A nanobody against a Vibrio exonuclease domain-containing protein, mutation by mutation

A tryptophan on a strand of the target gives this site its character: it offers a broad aromatic face, and beside it the strand's backbone is open to hydrogen bonds. The target is an exonuclease domain-containing protein from Vibrio, and the binder is a nanobody. Every structure here is a computer model, and every verdict on binding is read from such models and not from an experiment.

Target sequence: MKFWYIDVEISGTRAFDEVIEVAIIEVTSDNSNCNWIFDSLIAGVDSITPSQESLTGISMNDLSQQGLPSIDLVVQHLLSIPKDTILVSYSLQFDLDFICHTAELYGNEKLTGKGFQGICLLNEVKALTGKHVSLDDALGIVRMNHRASVDAKLHFELHKRIRRRKRTNSSLFIANRTPSILI

Starting nanobody, the first reference: QVQLVESGGGVVQPGRSLRLSCAASGSTISNYLMGWYRQAPGKQRELVASISKNSDYINYADSVKGRFTISRDNSKNTMYLQMNSLKPEDTAVYYCYALRQPDFDVPPSGRRNYWGQGTQVTVSS

Computed backbone of the complex, before any changes:
Amino acid sequence: MKFWYIDVEISGTRAFDEVIEVAIIEVTSDNSNCNWIFDSLIAGVDSITPSQESLTGISMNDLSQQGLPSIDLVVQHLLSIPKDTILVSYSLQFDLDFICHTAELYGNEKLTGKGFQGICLLNEVKALTGKHVSLDDALGIVRMNHRASVDAKLHFELHKRIRRRKRTNSSLFIANRTPSILI
Amino acid sequence: QVQLVESGGGVVQPGRSLRLSCAASGSTISNYLMGWYRQAPGKQRELVASISKNSDYINYADSVKGRFTISRDNSKNTMYLQMNSLKPEDTAVYYCYALRQPDFDVPPSGRRNYWGQGTQVTVSS
């Protein structure tokens, strides 16, 4: 059994905003083998909101210089997720919704309606503590900039703490993206 | 810094095969996801295929699945695209692409991605 720890950064929350960075880490369930699956900027969006640029440190110049032409490579990796692999993020449905939305802006609907075995760490933390907290608060850390590669590693660290505390497998759910329900 | 050079493009009849090569220099491809993109006239650059650094994740666009095969030989610092059953719709400039996949504990630094200059593939009757 393997885990894919995923995170995204976005240009904003406007209707035309997009995913601008994706990171995915593969880890075996015994934590012994860790590999990058994906770590890249995604070009295409016309602007990044000032709040998101401040949060991430990602500029339009970074996207133009180093961004992939589209999110299609990310979509293909997710479509090819191995059957024994569980997708993990702090707010997993948000990440999947934004990836799917970004792909759909350019006519790629291949993720629409696809189900994933997934773990939402926010829900796991709420179940254990009774509180809704940020990723940083759940880990007890302070930091200024948020990048997808750093956050994906933090998802892995938090999941390790949760698994030790529960002494059992994390809760599973099927994460889906439907085009109209999230409006 | 990685430099990528494509070869093996040309003009062929429909139904024939071509094999593209992407030779890398300046760094080993062992730390890179490698891939092929293509751009037809008047169209945007589109993903064709990708292969992870360990060849354990291989992806194809639907339009080429079953006809094209991506492979890599890290000892020769080269990636390949075997293109069988070529169609007029496959006519494009094919670009080699490399995306950094460092070891897990290595902090990311420098440029994440690199592109080749492209090689023309023309499928015409």

Residues are counted sequentially along each chain, not by an antibody numbering scheme. The tryptophan is W36 of the target. In the starting model, the binder's P102 leans on it, while the side chain of the binder's Q101 hydrogen-bonds to the backbone of W36 and I37. Nearby, the binder's F104 fills a pocket lined by target residues I25, C34, K153 and F156. The binder's CDR2 covers W4, E26 and Q76 of the target. Each mutant below is built on the reference of the moment and compared with it.

The first mutant carries L33W, in CDR1. L33W is likely a setback, and a large one. In the reference, L33 makes only light contact with target residues I37, L73 and H77. The tryptophan finds no well-defined place in the model. Its bulk is probably hard to fit here. The reference stays as it was.

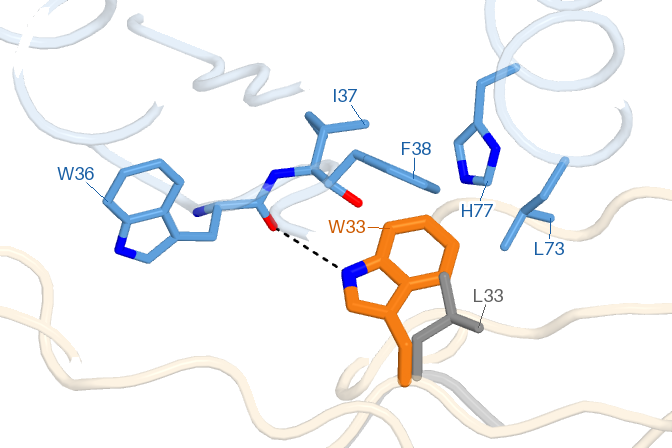
L33W in close-up, with the old side chain in gray, the new one in orange and target residues W36, I37, F38, L73 and H77 in blue. The close-ups each come from a single predicted structure, whose polar contacts are dashed; the discussion ignores those that don't recur across predictions.

The next mutant joins D56K in CDR2 to R112Y in CDR3. I'd call D56K + R112Y a predicted winner for binding the target, by a plain margin. D56 sits near the target's E26, negative beside negative; K56 forms a salt bridge with E26, though it also lies near the positive K2. R112 had a salt bridge with the target's D39. Y112 instead hydrogen-bonds to E21 and R147 and rests against D39, S40, L41 and Q66, while the binder's R100 takes up a salt bridge with D39. The better charge match at position 56 may help, but the pair cannot be split. This mutant becomes the reference.

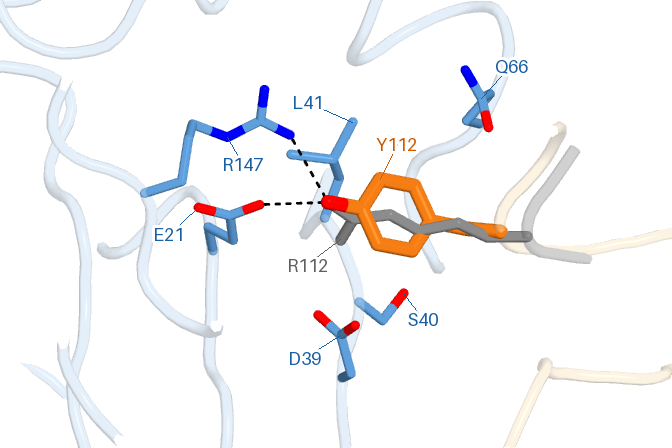
R112Y in close-up, with target residues E21, D39, S40, L41, Q66 and R147.

Now N59T, also in CDR2. Computed for N59T: tighter binding to the target, again by a plain margin. N59 touches the target's Q76 and hydrogen-bonds to S80; T59 keeps the contact with Q76 and drops the hydrogen bond. The contacts alone therefore don't explain the gain. N59T is carried forward.

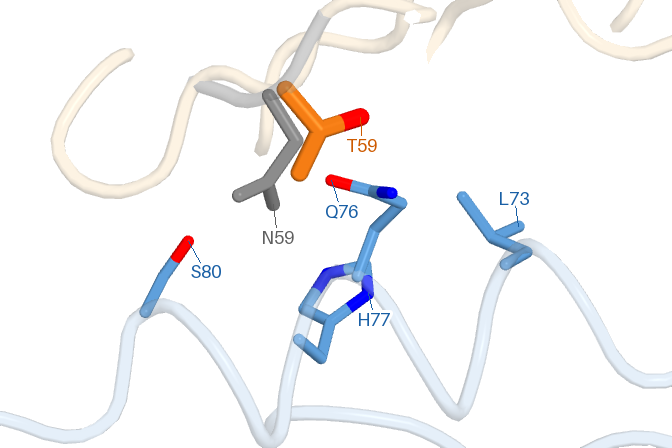
N59T in close-up, with target residues L73, Q76, H77 and S80.

The following mutant pairs F104Y with Y112L, both in CDR3. With F104Y + Y112L, the association of this binder with the target seems to deteriorate badly in the model. Y104 keeps every contact F104 had, including its backbone hydrogen bond to K153. L112 is left with a faint touch on Q66, and the binder's R111 loses its contact with Q66 too. Leucine cannot make the side-chain hydrogen bonds that Y112 made to E21 and R147, which may account for part of the loss, though F104Y is not cleared. The reference is unchanged.

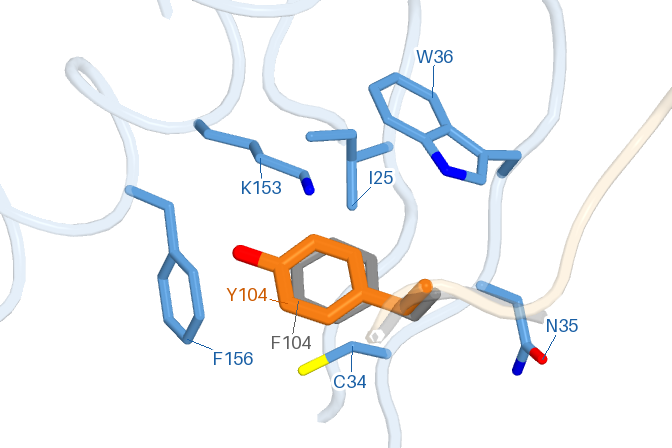
F104Y in close-up, with target residues I25, C34, N35, W36, K153 and F156.

Next come R111Y + Y112W, neighbours in CDR3. Following R111Y + Y112W, this binder is predicted to bind the target more weakly, a plain loss rather than a large one. R111 had reached the backbone of the target's Q65 with a hydrogen bond; Y111 turns to R147 instead, with a hydrogen bond of its own, and still touches Q66. W112 keeps only slight contact with Q66. Aromatic character alone does not seem to replace what Y112 does, but the two mutations were not separated. The reference stands.

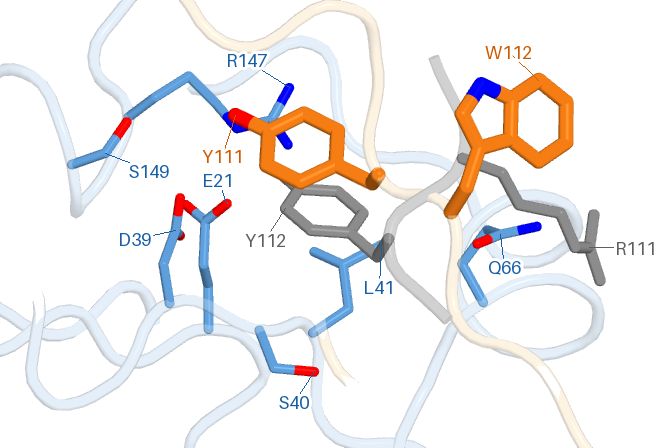
R111Y + Y112W in close-up, with target residues E21, D39, S40, L41, Q66, R147 and S149.

Y57W changes a central CDR2 residue. As a result of Y57W, affinity toward the target is predicted to be lost, and by a large amount. Y57 nestles among W4, E26, I37 and P82 of the target and hydrogen-bonds to E26. W57 keeps only I37. The missing tyrosine hydroxyl, and with it the bond to E26, is a likely part of the cost. The mutation is dropped.

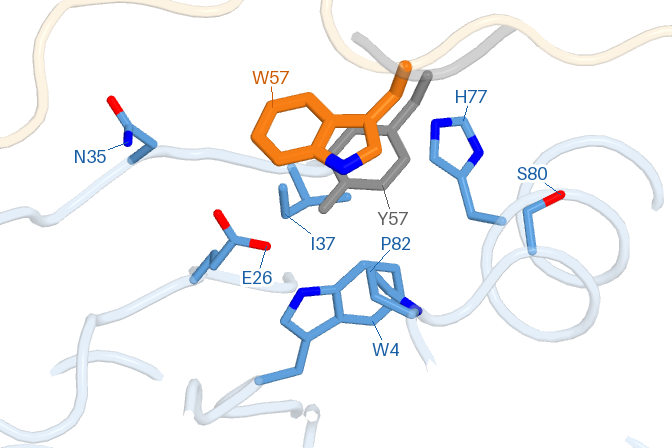
Y57W in close-up, with target residues W4, E26, N35, I37, H77, S80 and P82.

The mutant after that combines L33Q in CDR1 with Y112R, which restores the starting residue at 112. L33Q + Y112R is likely a setback, again a large one. Q33 gains a hydrogen bond to the target's H77, and R112 regains its salt bridge with D39. Against that, the contacts of Y112 with E21, R147, S40, L41 and Q66 disappear, and R111 loses its hydrogen bond to the backbone of Q65. One salt bridge probably does not repay the wider set of contacts. The reference is kept.

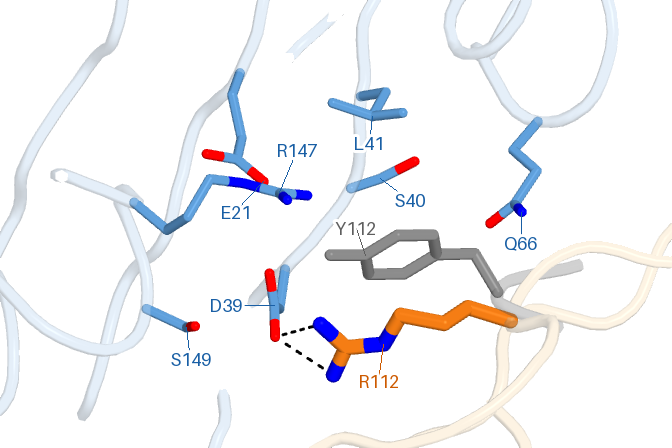
Y112R in close-up, with target residues E21, D39, S40, L41, Q66, R147 and S149.

Y97V shortens a side chain early in CDR3. I'd call Y97V a predicted winner for binding the target, by a plain margin. Y97 lies against the target's L68, whereas V97 has no steady contact at all. Its neighbours shift: L99 takes over L68 while giving up S40, Q101 now also touches W36, and F104 reaches N35. The smaller side chain may leave them room to settle. This mutant is the new reference.

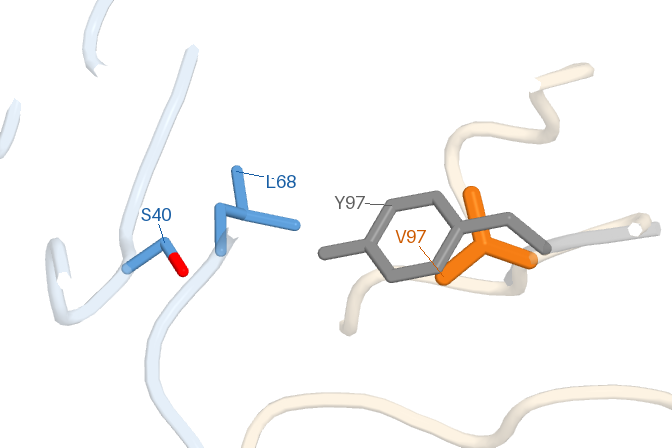
Y97V in close-up, with target residues S40 and L68.

Y57F + P102L touches CDR2 and CDR3 together. Computed for Y57F + P102L: much weaker binding to the target. F57 still meets W4 but loses E26, I37 and P82, moving to H77 and S80. L102 swaps P102's side-chain contact with W36 for a backbone hydrogen bond to it. K56 also loses its salt bridge with E26, and F104 its contact with N35. Phenylalanine lacks the hydroxyl that bonded to E26, a plausible share of the damage, with P102L's share unknown. Neither mutation is retained.

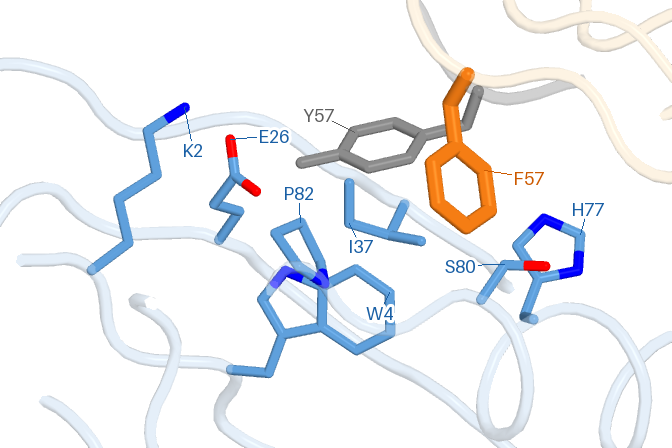
Y57F in close-up, with target residues K2, W4, E26, I37, H77, S80 and P82.

Q101I works on the residue beside the strand backbone. With Q101I, the association of this binder with the target seems to deteriorate sharply in the model. I101 still covers W36 and adds F38, but the hydrogen bonds to the backbone of W36 and I37 are gone, since isoleucine's side chain has no polar group to make them. R100 also loses its salt bridge with D39. The reference remains.

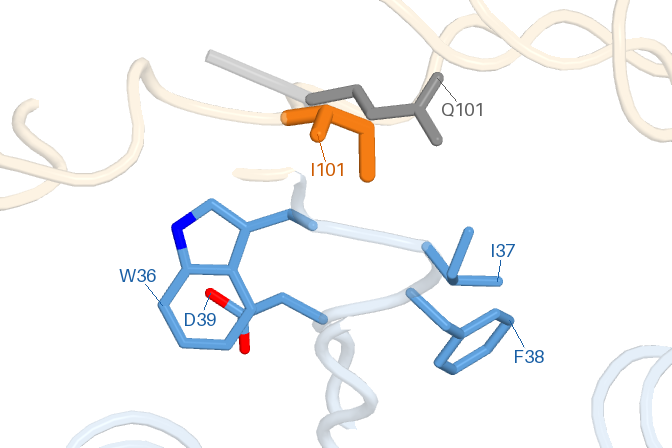
Q101I in close-up, with target residues W36, I37, F38 and D39.

Q101Y puts an aromatic, partly polar side chain at the same place. Following Q101Y, this binder is predicted to bind the target far more weakly. Y101 lies against W36 and I37 without the hydrogen bonds to their backbone. P102 gains a backbone hydrogen bond to W36, yet R100 loses D39, Y112 loses its bond to E21, and F104 trades F156 for W36. Losing the glutamine's amide again looks costly. The reference holds.

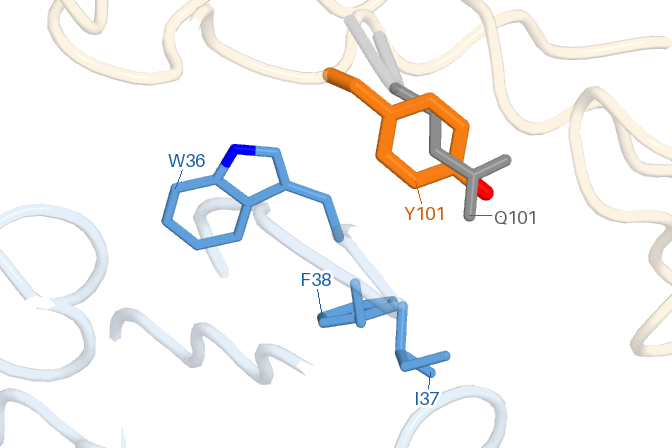
Q101Y in close-up, with target residues W36, I37 and F38.

Q101Y returns here with R111N. As a result of Q101Y + R111N, affinity toward the target is predicted to be lost, once more heavily. Y101 again touches W36 and I37 without bonding to their backbone. N111 rests on Q66 in place of R111's hydrogen bond to the backbone of Q65. Since Q101Y alone already fared far worse, R111N evidently does not rescue it; its own effect stays unknown. The reference does not change.

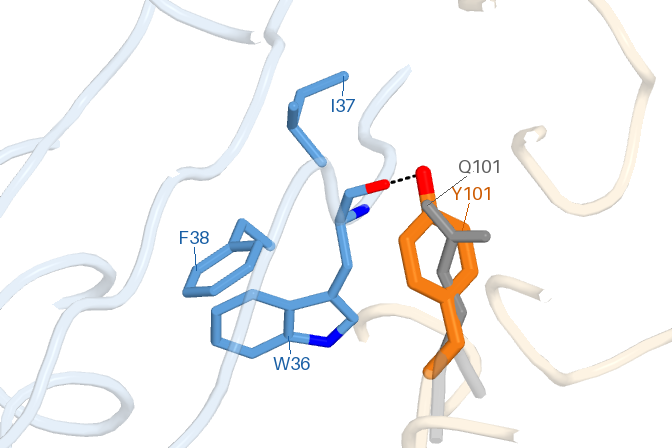
Q101Y, from the Q101Y + R111N mutant, in close-up with target residues W36, I37 and F38.

L99M + P102L alters two hydrophobic CDR3 residues. L99M + P102L is likely a setback, and a large one. M99 keeps L68 but exchanges F38 for L73; L102 still covers W36. N113 gains a hydrogen bond to S40, while L47 loses Q76 and F104 loses N35. These modest shifts don't clearly explain so large a drop, nor say which mutation matters more. Both are set aside.

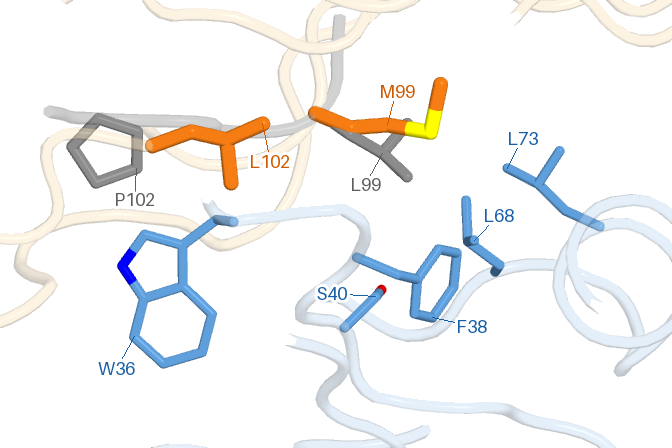
L99M + P102L in close-up, with target residues W36, F38, S40, L68 and L73.

T59I revisits CDR2. I'd call T59I neutral for binding the target, as far as the model can tell. T59 touches Q76 and H77; I59 keeps both and adds L73, while L47 lets go of Q76. The extra greasy contact and the lost one may roughly cancel. T59 stays in the reference.

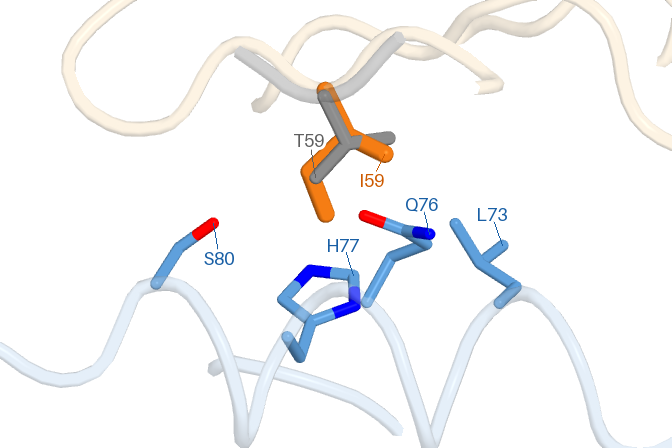
T59I in close-up, with target residues L73, Q76, H77 and S80.

D103W replaces a small acidic residue of CDR3. Computed for D103W: much weaker binding to the target. D103 only grazes W36, and W103 has no dependable position in the model. A side chain this large is probably difficult to accommodate. The reference is retained.

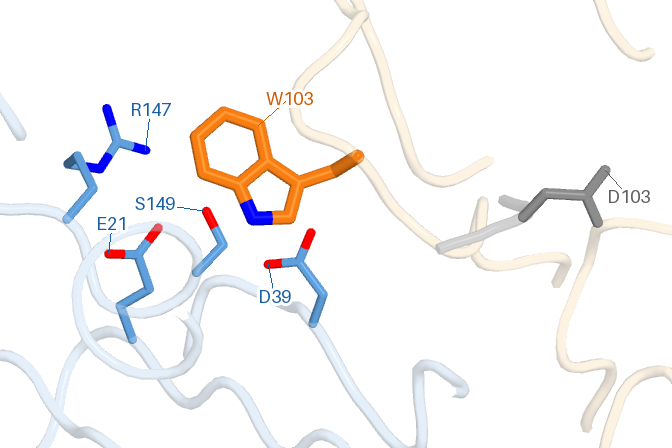
D103W laid onto the earlier design's pose, with target residues E21, D39, R147 and S149.

The best design is therefore the start plus D56K, R112Y, N59T and Y97V, and it is predicted to bind far better than the start did.

Final nanobody: QVQLVESGGGVVQPGRSLRLSCAASGSTISNYLMGWYRQAPGKQRELVASISKNSKYITYADSVKGRFTISRDNSKNTMYLQMNSLKPEDTAVYYCVALRQPDFDVPPSGRYNYWGQGTQVTVSS

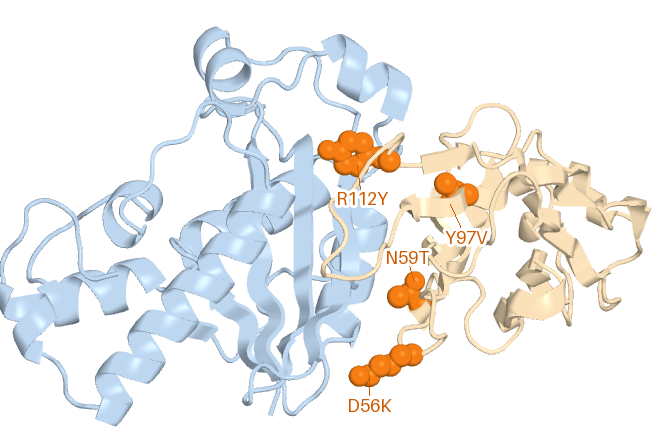
The whole final complex, with the target in pale blue, the nanobody in pale orange and the side chains that differ from the start as orange spheres.

What does this target want from a binder? The predictions favor a polar side chain at 101 that can hydrogen-bond to the backbone of W36 and I37: glutamine does so, and isoleucine and tyrosine each fail alone. They favor tyrosine at 57, next to E26; tryptophan fails alone, and phenylalanine fails in company. Tyrosine also looks best at 112, facing E21, D39 and R147, though arginine, leucine and tryptophan were only ever compared with it alongside other mutations. Lysine at 56 suits the acidic E26, but its gain was never separated from that of R112Y.

At 59, threonine is favored over asparagine, and isoleucine does about as well. At 97, small valine beats tyrosine. F104 in its pocket, P102 on W36, L99 by F38 and L68, and R111 at the backbone of Q65 are sensible to keep, with less certainty, because their replacements were tested only in pairs. What to avoid is clearer: tryptophan at 33, 57 or 103, and any swap at 101 that gives up the hydrogen bonds to the strand backbone.